Single replacements in a nanobody directed at a GspG-domain protein

The target is the type II secretion system protein GspG C-terminal domain-containing protein of Pseudoalteromonas luteoviolacea. The site comprises one face of a helix, neighbouring loops and the edge of a strand near the C-terminus.

Target sequence: MITSLFGNQTDKDVSRVLKIAEALAIYHTKPSNNLADLNALKTLTELHPELLNTVPLDKWGSPFEYRYLTHSPLTFMIYSSGSIRQNNTFTFYLFREENNRFIMAKVES

Starting nanobody (VHH, 122 residues): QVQLVESGGGLVQAGGSLRLSCAASGRTSDIAAMAWFRRAPGKEREFVAAIFWESGSTYYTDSVKGRFTISRDHAKNTVSLQMNSLRPEDTAVYYCAALVLLGSNGEIYWSWGQGTRVTVSA

Predicted complex (target, then binder):
């Protein structure tokens, strides 16, 4: 009965990315809030500090960034530059809306 | 799984007040935020208010700012909506919702209660 303790996240970057996605999920609930027009997470923190008060940093201290990709299906990505600088890989977290859920996939290249 | 049960709905005169409550049970450790949505007759469900579970930060739709207050009780896993200065256009079925974060597989979704009816008479 202890599987949930070991199933908790061990990657702090995933936790920070999911915190950003929470804020975007709530932002998205109002029709006047358009994810395609949100150009940067800093803008979200300035307009709606109650949703996201600071831009989270990756484990190397680089800020996460947001990019809208498509409308149908709704997709966006969250990424940071720290992994490129430190281990020469580009890591991003792709989110796709499906059945009123955001589904995340971690992608490394 | 997260289960949500709303209470506190009813009939109230315009200008009056009502307090809604919602109890969460089940895998409550997966809750990132709690919220209220409402559905007026013939309309789509709309967002009303949210509260982030850890920080306590709140977010409101514009039409309820200054009149409605969302609050949480961590120990009881409950969220409440204090509705003051009620207007006939606040008439709706109010749904409690939990924003569920399944970190192990990266899913984020709303879990829904059954709703509680609020009627504001002129």
């Amino acid at each position: 009965m202890i599987t949930s303790l070991f199933g908790n996240q061990t990657d702090k970057d995933v936790s920070r990315v999911l915190k950003i996605a929470e804020a975007l999920a709530i932002y998205h609930t109002k029709p006047s809030n358009n994810l395609a027009d949100l150009n940067a997470l800093k803008t979200l923190t300035e307009l709606h500090p109650e949703l996201l008060n600071t831009v989270p940093l990756d484990k190397w201290g680089s800020p996460f960034e947001y990019r809208y990709l498509t409308h149908s299906p709704l997709t966006f990505m969250i990424y940071s530059s720290g992994s490129i600088r430190q281990n020469n890989t580009f890591t991003f977290y792709l989110f796709r809306e499906e059945n009123n859920r955001f589904i995340m996939a971690k992608v490394e290249s | 799984q997260v289960q949500l049960v709303e209470s506190g709905g009813g009939l109230v005169q315009a200008g009056g007040s009502l307090r809604l409550s919602c109890a969460a049970s089940g895998r409550t450790s997966d809750i990132a935020a709690m919220a209220w949505f409402r559905r007026a007759p013939g309309k789509e469900r709309e967002f009303v208010a949210a509260i982030f579970w850890e920080s306590g930060s709140t977010y409101y739709t514009d039409s309820v700012k200054g009149r409605f207050t969302i609050s949480r009780d961590h120990a009881k896993n409950t969220v409440s909506l204090q509705m003051n200065s009620l207007r006939p256009e606040d008439t709706a079925v109010y749904y409690c919702a939990a924003l569920v974060l399944l970190g192990s597989n990266g899913e984020i979704y709303w879990s829904w209660g059954q709703g509680t009816r609020v009627t504001v008479s002129a």

All structures and effects described here come from computation, and none has been measured. The binder's framework and CDR2 cover the helix around target I26, while CDR3 reaches along it to target L18 and pairs with the backbone of target F102 and M104. Each design makes one replacement in the template, meaning the best binder so far, and is compared with it. Residues are numbered sequentially along each chain, without an antibody scheme.

F52H alters a CDR2 phenylalanine that rests against target I26 and L51. Predicted affinity is far lower, and the complex cannot be modelled reliably. The smaller, more polar imidazole is probably a poor partner for these two aliphatic side chains.

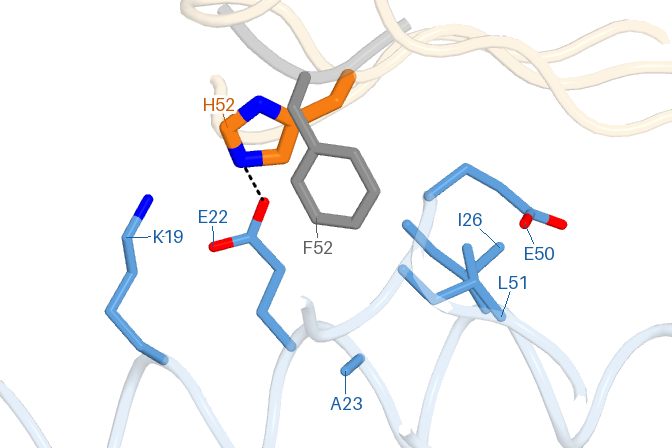
F52H near target I26 and L51, with the old side chain in gray, the new one in orange and target residues in blue. Only one of the repeated predictions is pictured each time, with dashes for its possible hydrogen bonds; the discussion ignores those that don't recur across predictions.

G103E adds a side chain to a CDR3 position that only grazes target L18. Predicted affinity is higher, and this design becomes the template. The glutamate lies against L18 and hydrogen-bonds to target S15, so the gain plausibly comes from covering a part of the helix that glycine leaves open.

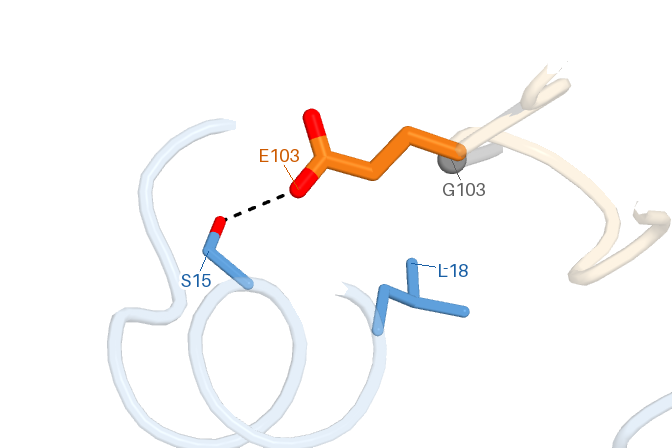
G103E with target S15 and L18.

In Y109T, threonine replaces a CDR3 tyrosine lying against target R101. The design has far lower predicted affinity and no dependable placement on the target. A short, β-branched side chain may be unable to reach along the arginine as the ring does.

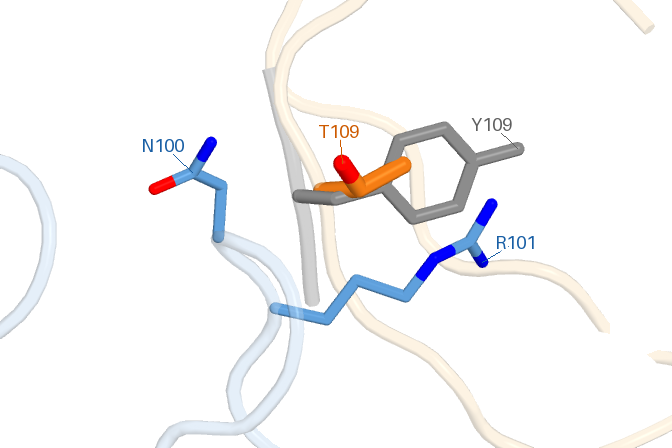
Y109T, laid onto the template's pose, with target N100 and R101.

L101T changes a CDR3 leucine in contact with target L18 and E22. Predicted affinity is far higher, and the template now carries G103E/L101T. Threonine keeps the L18 contact and hydrogen-bonds to E22, while binder I108 gains contacts with both. A compact hydroxyl-bearing residue likely suits the carboxylate better and lets the loop settle closer to the helix.

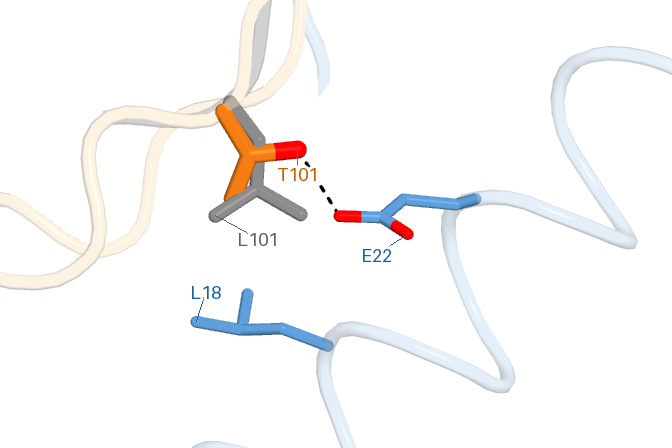
L101T with target L18 and E22.

E103Y puts an aromatic ring in place of the glutamate that touches target L18 and hydrogen-bonds to S15. Predicted affinity is about the same, so the template keeps glutamate. Tyrosine touches both residues without the hydrogen bond, suggesting that surface coverage matters more here than that bond.

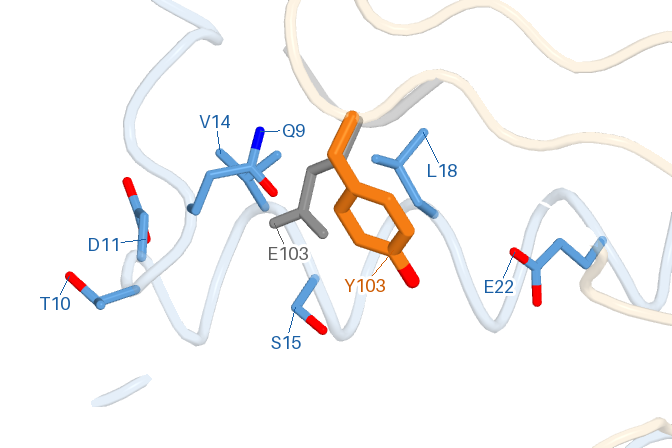
E103Y among target residues including V14, S15 and L18.

T101S removes a methyl group from the threonine that contacts target L18 and bonds to E22. There is little change in predicted affinity. Serine retains the E22 hydrogen bond, although its L18 contact and the bond from binder E103 to target S15 are lost. The hydroxyl appears to count for more than the methyl.

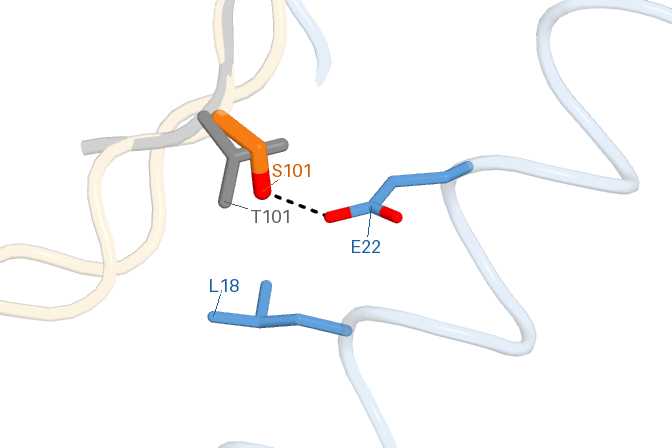
T101S beside target L18 and E22.

T101I instead exchanges the hydroxyl that bonds to target E22 for an ethyl group. Predicted affinity is much lower. Isoleucine touches target L18 and E22 but cannot form the bond. Binder F52 and E107 gain contacts, whereas binder F47 and A50 lose target I26, and binder I108 loses E22. As with leucine, a bulky hydrocarbon beside the carboxylate is the likely liability.

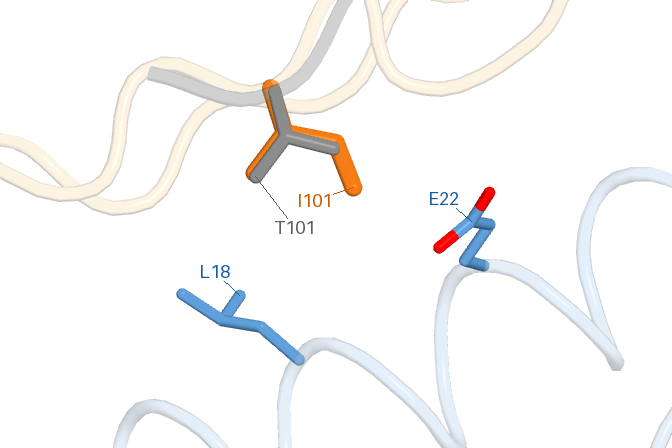
T101I with target L18 and E22.

E107R reverses the charge of a CDR3 residue that forms a salt bridge with target R101. The result is lower predicted affinity. The new arginine touches target I103 but sits close to the positive R101, and binder F47 loses contact with target I26. Trading attraction for repulsion probably accounts for the decline.

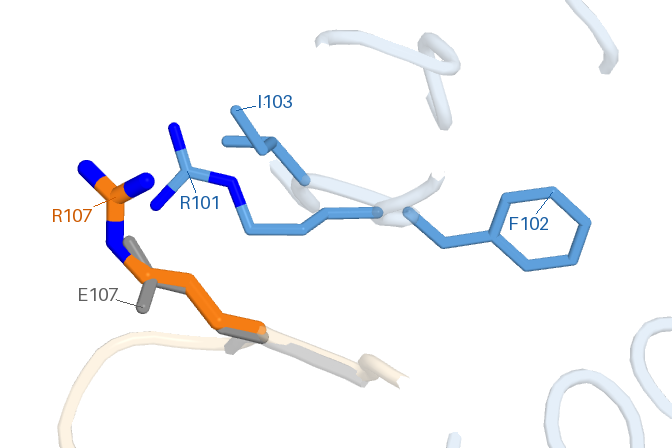
E107R with target R101, F102 and I103.

T101H places a polar ring where threonine meets target L18 and E22. Predicted affinity is far lower, even though histidine touches both and still hydrogen-bonds to E22. The contacts alone do not explain this; the ring may be too large for a close fit.

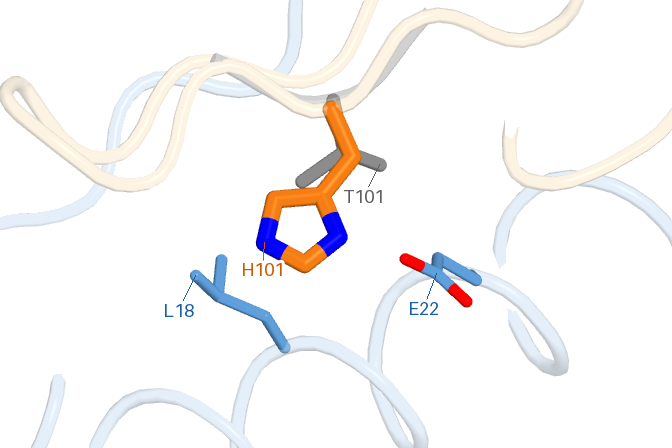
T101H next to target L18 and E22.

Y59E replaces a CDR2 tyrosine that contacts target I26, K30, H48, E50 and L51 and hydrogen-bonds to N33. This design is far lower in predicted affinity. Glutamate forms a salt bridge with K30, which also bonds to the backbone of binder Y60. However, it gives up target I26, H48 and N33 and lies near the negative E50, and binder F47 also loses I26. One ion pair seemingly cannot make up for the ring's broad contact.

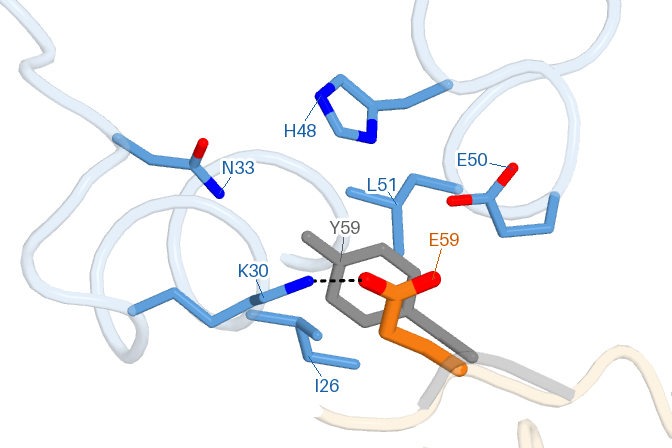
Y59E with target I26, K30, N33, H48, E50 and L51.

I108F enlarges a CDR3 residue that sits against target L18, A21 and E22 and pairs with the backbone of target F102. Predicted affinity is lower. The pairing survives, and the ring leaves L18 to reach target A25, F95 and F102. Other contacts appear, including a backbone bond from binder W110 to target N100, but binder A32, F47 and A50 lose contacts with the helix. The added bulk may shift the binder out of its close fit there.

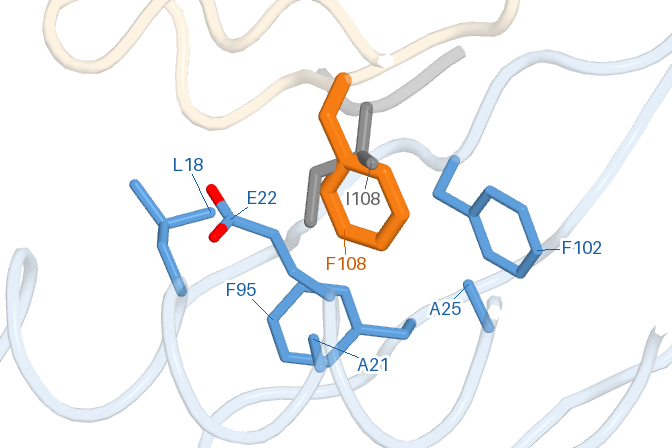
I108F with target L18, A21, E22, A25, F95 and F102.

S57G removes a CDR2 side chain that hydrogen-bonds to the backbone of target E50. Predicted affinity is essentially unchanged. Glycine makes no persistent target contact, so the serine's bond probably contributes little.

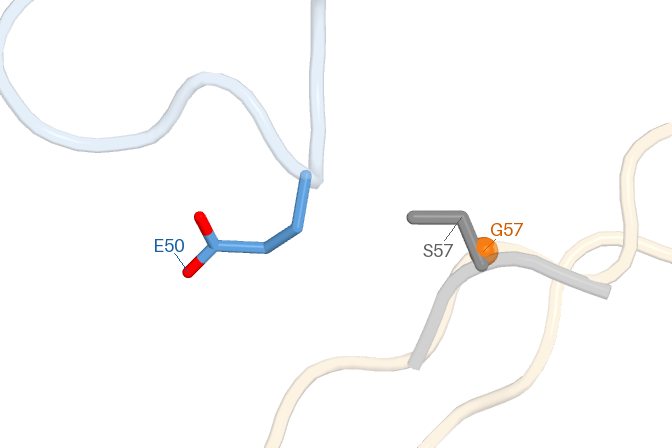
S57G with target E50.

I108W introduces an indole where isoleucine meets target L18, A21 and E22, beside the paired strand. Predicted affinity is far lower, and no reliable binding arrangement emerges. Together with the phenylalanine result, this suggests that the space between helix and strand tolerates larger rings progressively less well.

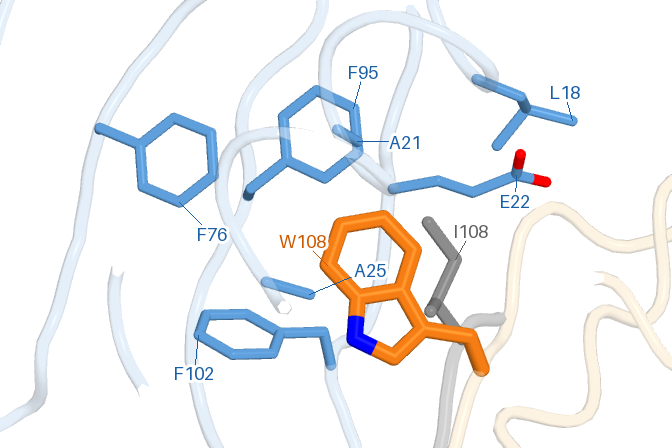
I108W among target residues including A21, A25, F76, F95 and F102.

S104I makes a hydrophobic replacement at a CDR3 serine that just brushes target L5. The design and the template have similar predicted affinity. Isoleucine makes only glancing contact with target F6 and presumably buries too little surface to matter.

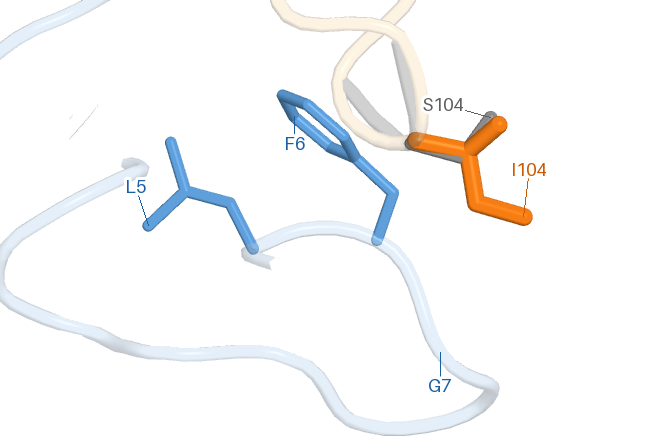
S104I with target L5, F6 and G7.

T101Y exchanges the threonine at target L18 and E22 for a residue whose hydroxyl sits on a ring. Far lower predicted affinity follows, with the binder's position left uncertain. A hydroxyl seems to help here only when carried on a short side chain.

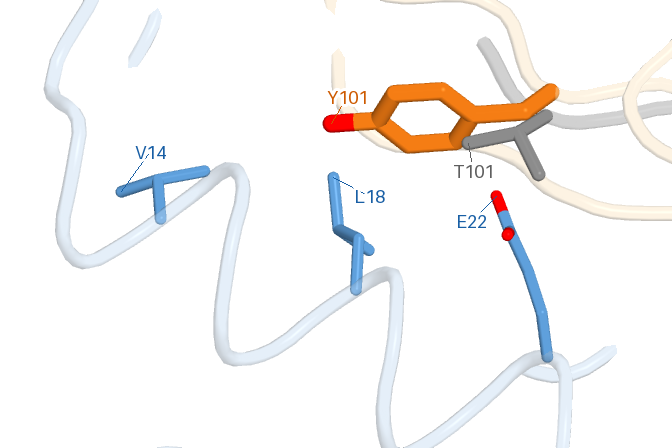
T101Y, laid onto the template's pose, with target V14, L18 and E22.

F52Y adds a hydroxyl to the ring covering target I26 and L51. Predicted affinity stays about level. Tyrosine keeps both contacts and hydrogen-bonds to the L51 backbone, while binder F47 and A50 lose I26. These changes may offset each other, with the six-membered ring supplying the nonpolar surface that histidine lacks.

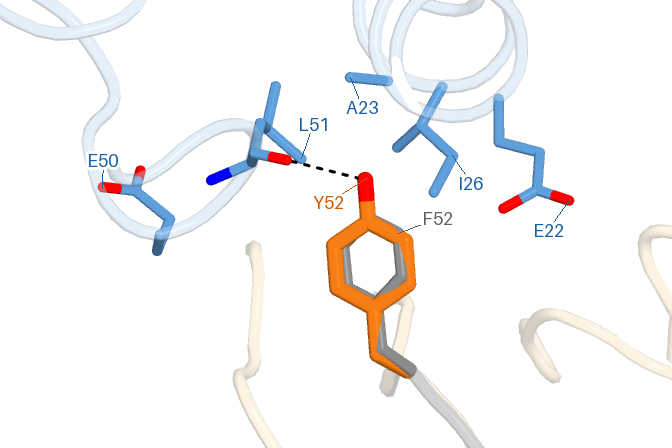
F52Y with target E22, A23, I26, E50 and L51.

E103Q neutralizes the glutamate that lies against target S15 and L18. No appreciable change in predicted affinity results. Glutamine preserves both contacts and the S15 hydrogen bond, so the advantage over glycine is unlikely to depend on charge.

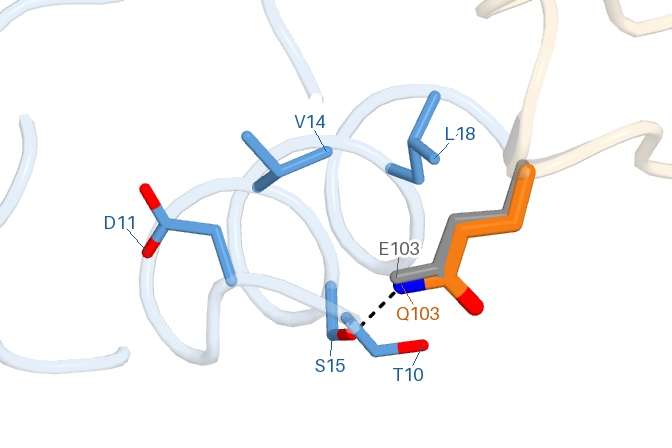
E103Q with target T10, D11, V14, S15 and L18.

Y109L puts an aliphatic side chain in place of the tyrosine alongside target R101. Predicted affinity is comparable to the template's. Leucine maintains the contact, which implies that the position needs more nonpolar reach than threonine offers but need not be aromatic.

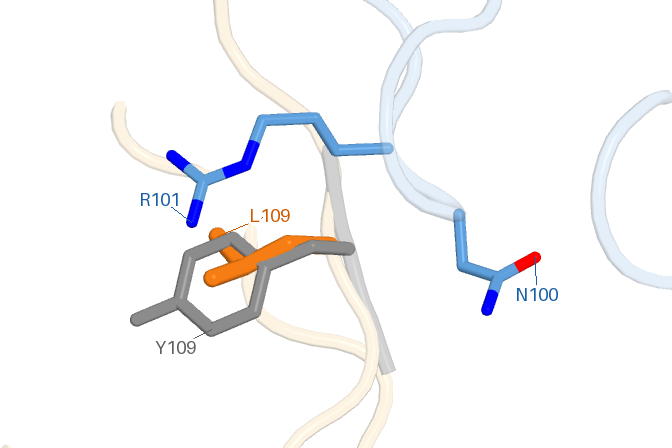
Y109L with target N100 and R101.

A32L enlarges a CDR1 alanine that touches target E22. Predicted affinity is much lower, and modelling yields no trustworthy complex. Leucine probably crowds the helix where there is room for a methyl group.

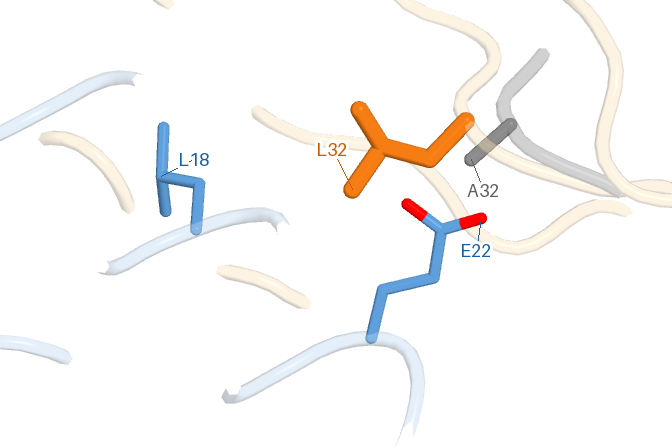
A32L with target L18 and E22.

The best design in the series is G103E/L101T, which has far higher predicted affinity than the starting nanobody and a confidently modelled interface.

Final sequence: QVQLVESGGGLVQAGGSLRLSCAASGRTSDIAAMAWFRRAPGKEREFVAAIFWESGSTYYTDSVKGRFTISRDHAKNTVSLQMNSLRPEDTAVYYCAALVTLESNGEIYWSWGQGTRVTVSA

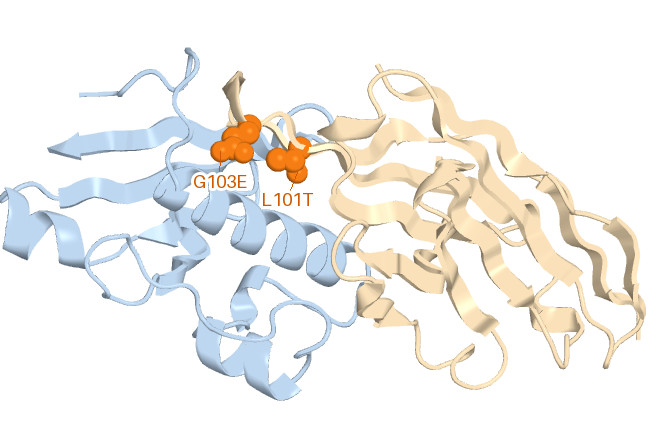
The final complex, with the target in pale blue, the binder in pale orange and the side chains of binder T101 and E103 as orange spheres.

The predictions favor a binder that fits closely along the target helix while pairing with the adjacent strand. In CDR3, they favor a small hydroxyl-bearing residue, threonine or serine, at position 101 to meet target E22. Binder position 103 benefits from a side chain that covers target S15 and L18, with glutamate, glutamine and tyrosine serving about equally. Along the strand, the preferred binder residues are glutamate at 107 and tyrosine or leucine at 109, both facing target R101, with isoleucine at 108 turned toward the helix. In CDR2, phenylalanine or tyrosine at 52 and tyrosine at 59 cover target I26 and L51, while binder positions 57 and 104 tolerate the replacements tried.

The changes to avoid in the binder, by these predictions, are added bulk at 32 or 108, large or purely hydrophobic side chains at 101, a positive charge at 107, and smaller polar replacements for the rings at 52, 59 and 109.